# Minibinder substitutions at a putative pre-16S rRNA nuclease interface

The target is a putative pre-16S rRNA nuclease from Actinomycetota.

Target sequence: MITKGRRLALDYGLVRIGVAVSDPDGQFVFPVTTLDSSDWESGLSDLIVEYSPVTLYIGYPITLTGNVGSAANLARDFAIEVSEKFHGPIRLIDERLSTKSAAMQLRDGGKREREARKEIDAVAASVLLEQALMTEKNTGQLAGSEIS

Starting binder sequence: QRQYRRISAFGIRLLVEAIFKRRGEIDEDSKRAYAEGFREHFGEAAAEEFKKQFELERERRRRAQ

The two are predicted to dock like this:
Amino acid sequence: MITKGRRLALDYGLVRIGVAVSDPDGQFVFPVTTLDSSDWESGLSDLIVEYSPVTLYIGYPITLTGNVGSAANLARDFAIEVSEKFHGPIRLIDERLSTKSAAMQLRDGGKREREARKEIDAVAASVLLEQALMTEKNTGQLAGSEIS
Amino acid sequence: QRQYRRISAFGIRLLVEAIFKRRGEIDEDSKRAYAEGFREHFGEAAAEEFKKQFELERERRRRAQ
Repeated sequence: MITKGRRLALDYGLVRIGVAVSDPDGQFVFPVTTLDSSDWESGLSDLIVEYSPVTLYIGYPITLTGNVGSAANLARDFAIEVSEKFHGPIRLIDERLSTKSAAMQLRDGGKREREARKEIDAVAASVLLEQALMTEKNTGQLAGSEIS
Repeated sequence: QRQYRRISAFGIRLLVEAIFKRRGEIDEDSKRAYAEGFREHFGEAAAEEFKKQFELERERRRRAQ
């Protein structure tokens, strides 16, 4: 059974973490901010206080062969650390195609400044979250997989 | 509520393009509700920019068909 309320999505990367949030009914997604992957704990805690999410979705890249890559291992380790600060459901989502597709289209436009790259990351997190919400609607279950 | 988060016209365009790619053309009631969410999170100017970018993307896709 899916708990009603806002969802928060984290698009984990080695340098930056894009963040998006849903409305309480889970119908719309909004890019929120981008966190530094080396200094994220207080920022995430502040976001959890601000939005009171009922579920967290974390991007979890997997190779085309299904093997877990080094970035995917780091994302799983990150999710375990997040679980120490957030006690609701945390779901890992394979974002190989949807995140790269959106970002690739925007990067074809040329050179980007730091602020634009942050916005691209936050929008990518919102794409991840919208896909998760569609899965919830279509299946009646949370998207993605459990940490363990 | 106490203050709005910031988003540029570029960020709004990115989100609108992603909406069309994943959901197709959403109906007017859904567009209006989305714009209200933009107003709540980012303020009036962003909500108007969202509606503007939505119409531009709708027209762009019509021309491509």

Every structure and binding outcome here is predicted from a modeled interface rather than measured.

## The surface around target F30 and P31

The first mutant, H41L in binder helix 2, is computed to be favorable. Histidine rests against target F30, whereas leucine reaches both F30 and Y51. A nonpolar side chain plausibly suits this aromatic patch better. Binder I7 and L15 also settle onto target P31, although binder R5 and R22 lose hydrogen bonds. H41L enters the parent sequence, the best design so far, from which each new mutant is made.

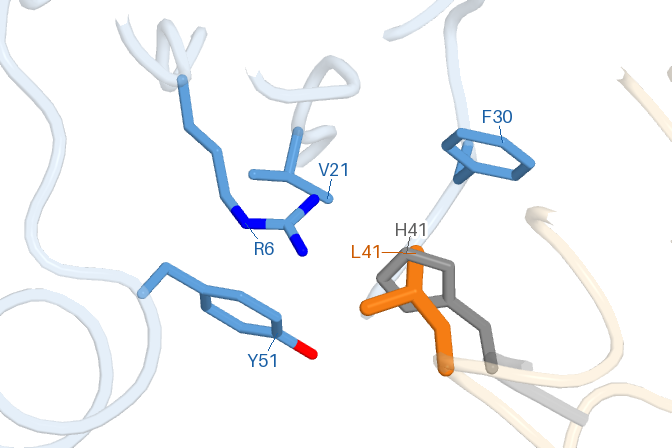
H41L beside target F30 and Y51, with the old side chain gray, the new one orange and target residues blue. In every panel, a dashed line is a polar contact in that particular model; the discussion ignores those that don't recur across predictions.

Combining L15A, Y34F and L41Y is computed to be unfavorable. Alanine only grazes target P31, and removing the hydroxyl of binder Y34 removes its hydrogen bond to the target V29 backbone. The new Y41 reaches target V21 and hydrogen-bonds to target R6, but these gains apparently fail to offset the losses.

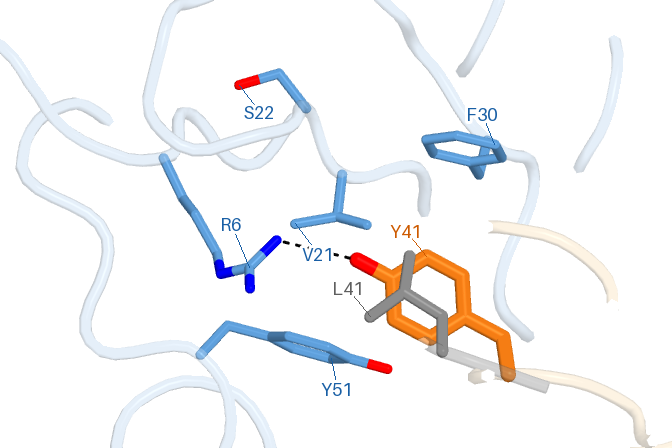
L41Y among target R6, V21, F30 and Y51.

The mutant carrying F10E, L41H and A45R is computed to be strongly unfavorable. It has no reliable bound model, so contacts cannot explain the result. It undoes the earlier leucine substitution and puts a charge where binder F10 met target A116, and either could contribute.

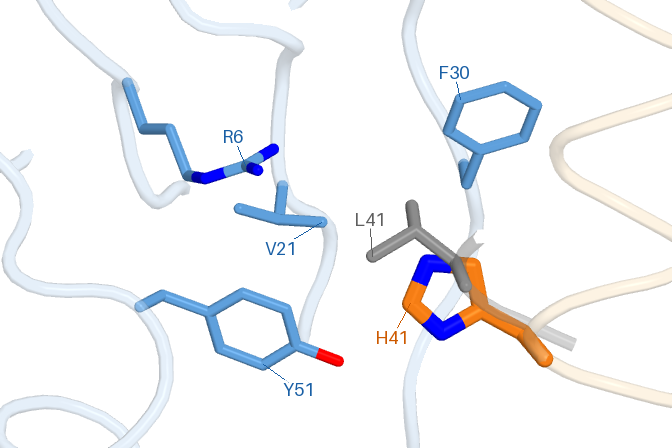
L41H with target V21, F30 and Y51.

Together, Q3F, A33N and L41N are computed to be very unfavorable. The binder shifts, with F3 finding no stable partner and N33 still against target F28. Binder N41 only brushes target F30 and Y51, suggesting that a polar amide replaces leucine poorly, though its effect is not isolated.

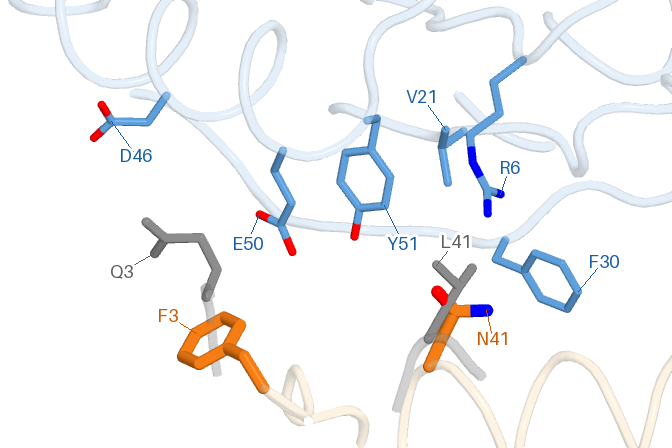
L41N and Q3F with target F30, D46 and Y51.

For F10L, L15F and Y34A, the computed outcome is unfavorable. Binder L10 adds contact with target E119, and F15 spans target V29 and P31. Alanine at 34, however, gives up the tyrosine's hydrogen bond and most of its packing along target F28 to F30. The missing ring is a plausible cause.

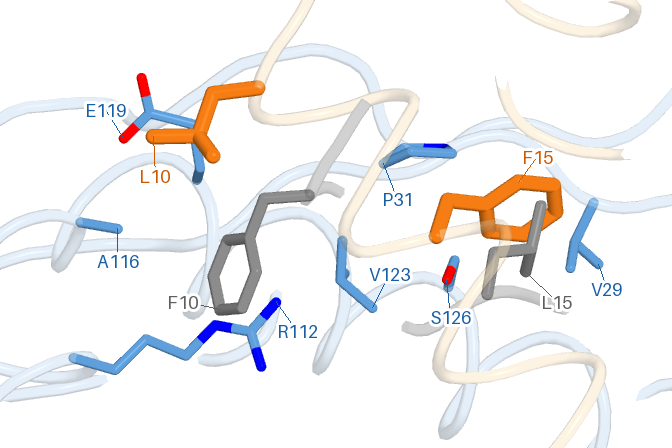
L15F and F10L near target V29, P31, A116 and E119.

G37L with F38V is computed to be strongly unfavorable, and the binder's placement becomes uncertain. In the parent sequence, both positions face target F30. Leucine may crowd that ring while valine withdraws aromatic packing, but no dependable contacts confirm this.

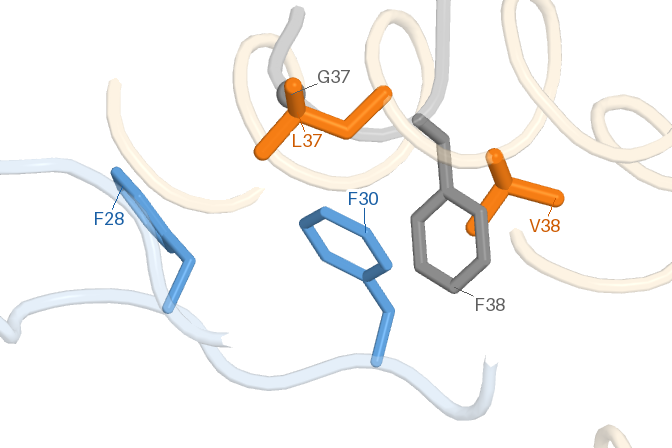
G37L and F38V beside target F28 and F30.

F10L and L15F return alongside E17R, a combination computed to be favorable. Binder L10 keeps the contact with target A116, F15 extends from target P31 to V29 and S126, and R17 lightly touches the acidic target D108. The earlier mutant with this pair lacked both Y34 and R17, so either could account for the difference. Binder Y34 loses its hydrogen bond here, hinting that its ring matters more than its hydroxyl. All three substitutions join the parent sequence.

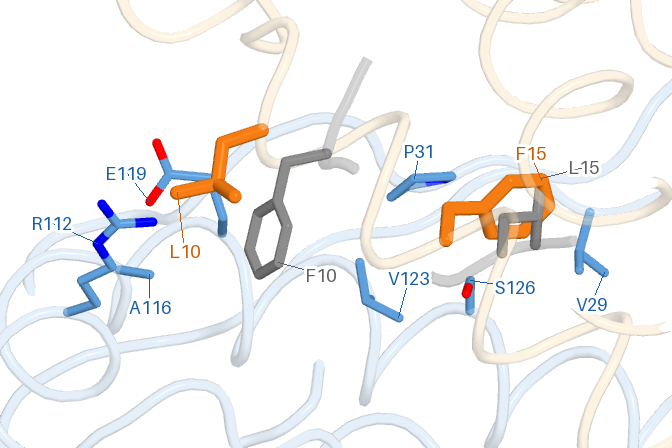
L15F and F10L with target V29, P31, A116 and S126.

## Binder helix 1 and the N-terminal loop

Y4F with L14F is computed to be about neutral. Position 4 loses its contacts with target T33, L35 and G43, while F14 presses on target A116, E119 and I120, which leucine only skimmed. The effects may cancel, or both may be small. Neither substitution is kept.

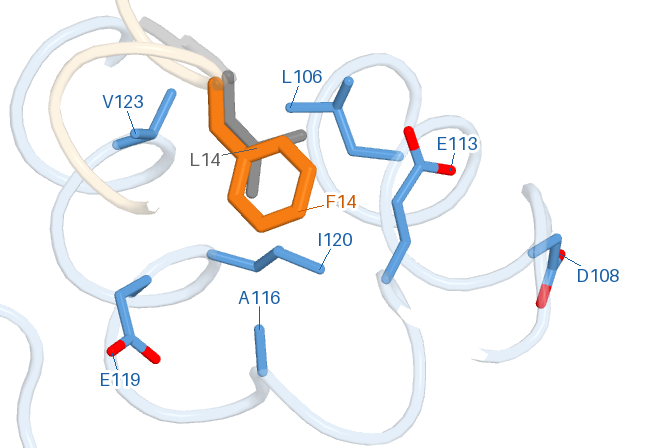
L14F facing target A116, E119 and I120.

Pairing Y4N with L41M is computed to be unfavorable. Asparagine lets go of the surface around target T33. Methionine retains target V21 and F30 but trades Y51 for V32, so its flexible, unbranched chain may fit this patch less well than leucine.

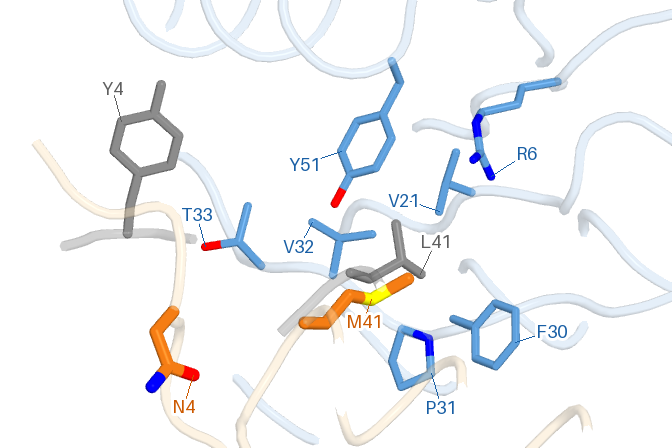
L41M and Y4N with target F30, V32, T33 and Y51.

Little change is computed for L14F with A33S. Binder F14 again meets target A116, E119 and I120, and serine preserves alanine's contact with target F28. Extra packing at 14 seems to offer little, and the parent sequence stands.

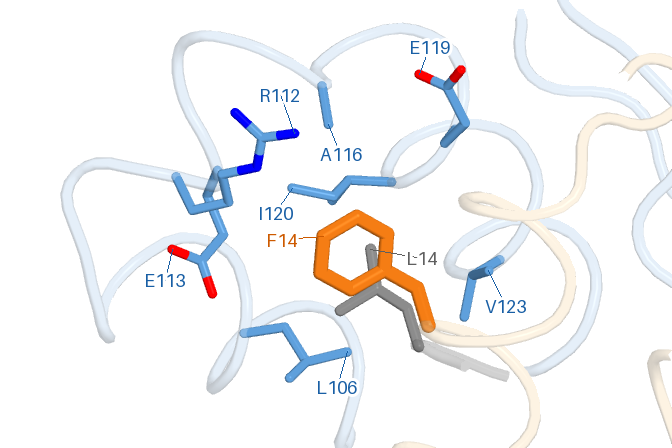
L14F near target L106, A116, E119 and I120.

F15Q alone is computed to be roughly neutral and is not carried forward. Glutamine stays against target P31 and hydrogen-bonds to target S126 and the V29 backbone. These polar interactions appear to compensate for the lost aromatic packing.

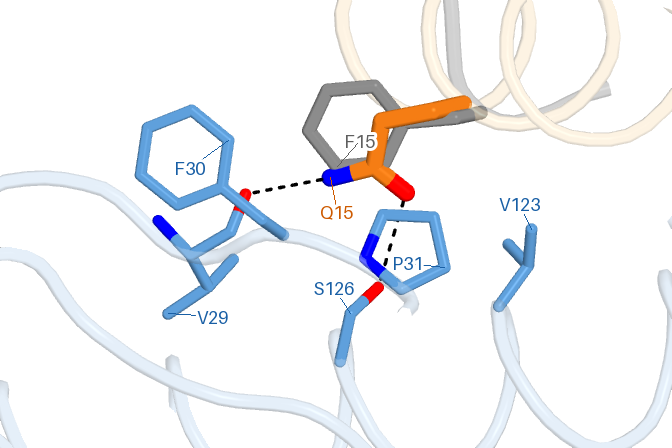
F15Q beside target V29, P31 and S126.

## The target segment from F28 to T33

The set R17I, A33L and G37I is computed to be strongly unfavorable. No trustworthy bound arrangement emerges, leaving the cause open. Binder A33 and G37 lie close to target F28 and F30 in the parent sequence, so larger side chains may hold helix 2 away, as suspected for G37L.

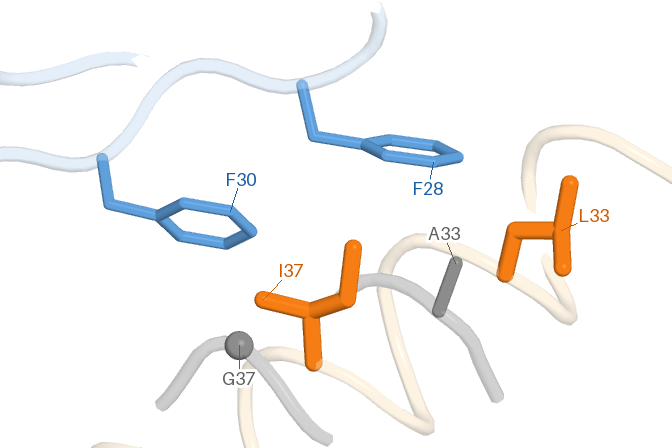
A33L and G37I next to target F28 and F30.

A18L, Y34F and L41W are together computed to be highly unfavorable. The complex is too uncertain for its contacts to be read. Tryptophan may overfill leucine's place among target V21, F30 and Y51, or binder L18 may crowd target L106 and V123.

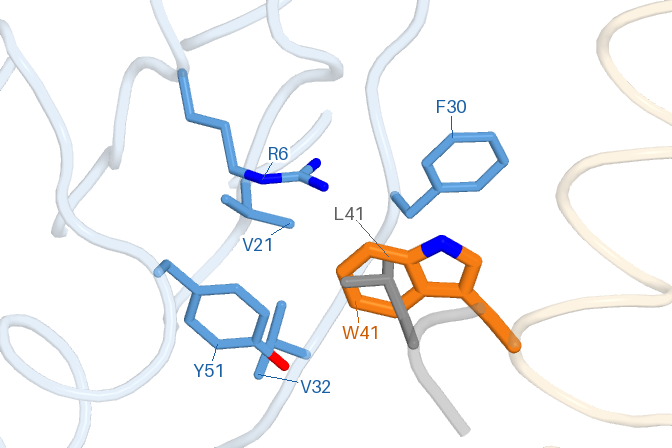
L41W with target V21, F30 and Y51.

On its own, Y4N is computed to be about neutral and is not kept. The lost packing on target T33, L35 and G43 seems dispensable, as does the backbone hydrogen bond to T33. This points to L41M as the likely liability in the earlier pair.

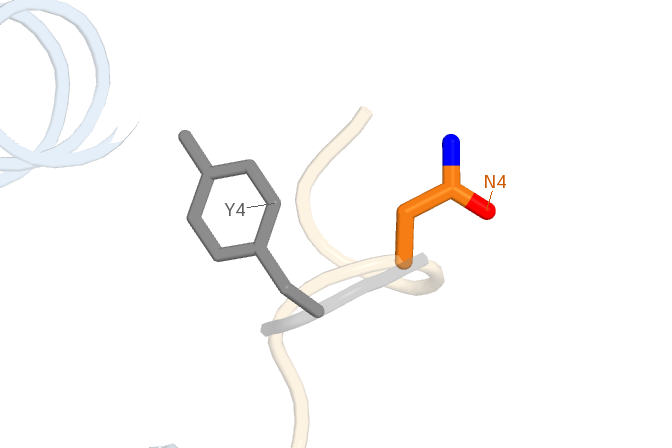
Y4N with the old binder overlaid on the new pose, and no target residue near enough to draw.

F38G plus L41A is computed to be strongly unfavorable. Glycine scarcely reaches target F30, and alanine keeps only a faint contact with target Y51. Binder F42 moves onto target F30 but apparently cannot replace the lost nonpolar surface. Glycine may also loosen the helix.

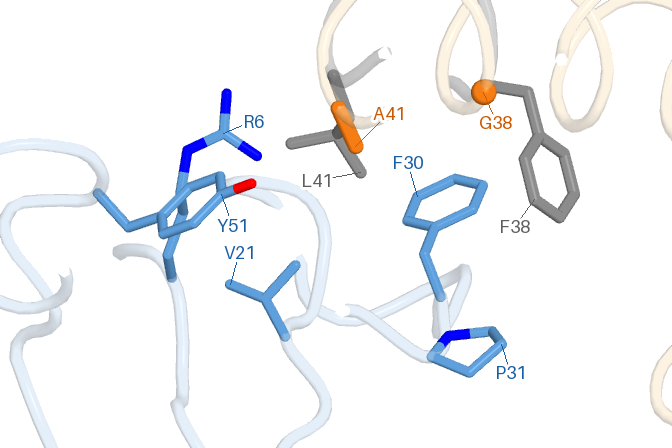
L41A and F38G near target V21, F30 and Y51.

Y4A is computed to make little difference, leaving the parent sequence unchanged. Alanine just grazes target T33, while binder I7 gains a backbone-to-backbone hydrogen bond with target V32. Again, the tyrosine looks unnecessary.

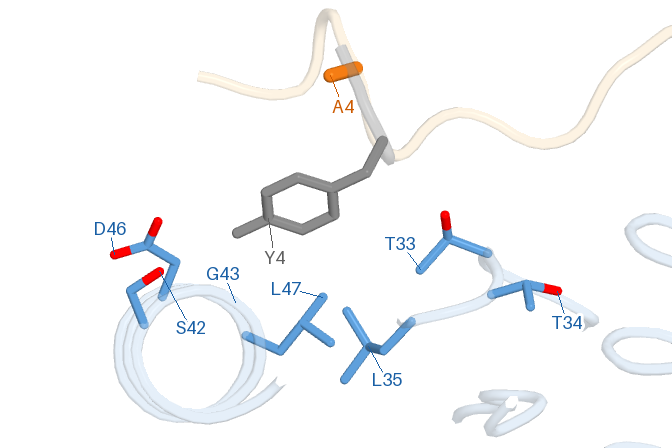
Y4A beside target T33, L35 and G43.

## Between target P31 and the E119 helix

I7W is computed to be unfavorable. Where isoleucine meets only target P31, tryptophan also reaches V32, E119, A122 and V123 and hydrogen-bonds to the V32 backbone. Meanwhile, binder F15 loses target V29 and S126, and binder L41 loses target V21. The large ring may gain its contacts by disturbing the fit elsewhere.

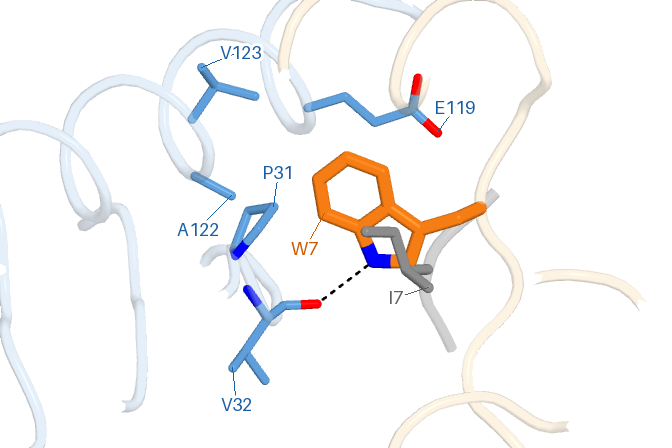
I7W among target P31, V32, E119, A122 and V123.

G11L with A18S is computed to be favorable. Glycine only skirted target E119 and V123, whereas leucine bridges target P31, E119 and A122. Serine sits more closely against target L106 than alanine did. Filling the space beside position 11 plausibly outweighs the losses, which include the hydrogen bond from binder S8 to target E119, but neither substitution is tested alone. Both are kept.

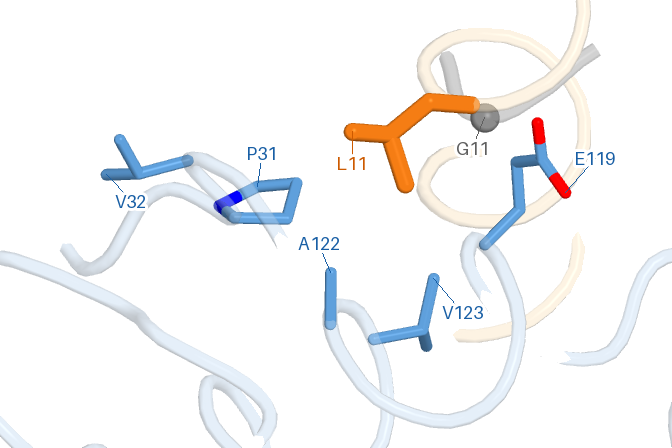
G11L with target P31, E119 and A122.

## The whole interface

The best design carries F10L, G11L, L15F, E17R, A18S and H41L. It is computed to be far more favorable than the start, with a confidently predicted interface.

Final binder sequence: QRQYRRISALLIRLFVRSIFKRRGEIDEDSKRAYAEGFRELFGEAAAEEFKKQFELERERRRRAQ

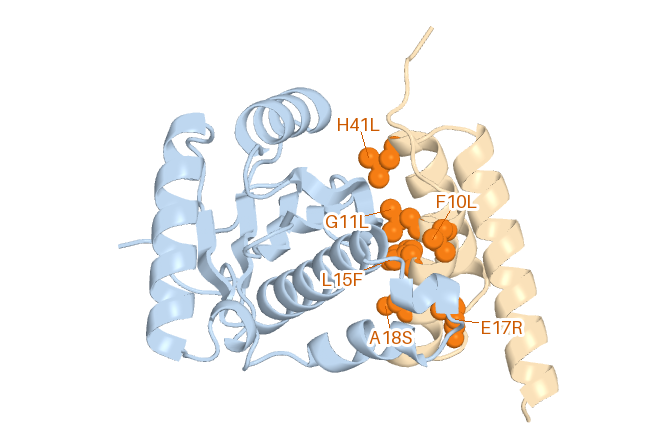
The final complex, with the target pale blue, the binder pale orange and side chains that differ from the start as orange spheres.

The predictions favor nonpolar coverage of target F28, F30 and Y51 by binder helix 2. Leucine at 41 has the clearest support: it helps alone, and every mutant replacing it fares worse, although each carries other substitutions. Combined substitutions also suggest keeping aromatic rings at 34 and 38, a small residue at 33 and glycine at 37.

On helix 1, the favored design has leucines at 10 and 11 against target A116, E119, A122 and P31, and a small serine at 18 against target L106. Position 15 accepts phenylalanine or glutamine beside target P31 and S126. Modeled salt bridges surround this core, though none is tested directly: binder R5 with target E50, binder R13 with target E113, binder R22 and R23 with target E130, and binder E40 with target R6.

Binder positions 4 and 14 appear tolerant of the substitutions tried. The predictions argue against tryptophan at 7 and, less directly, against bulk at 37 or stripping the side chains from 34, 38 and 41.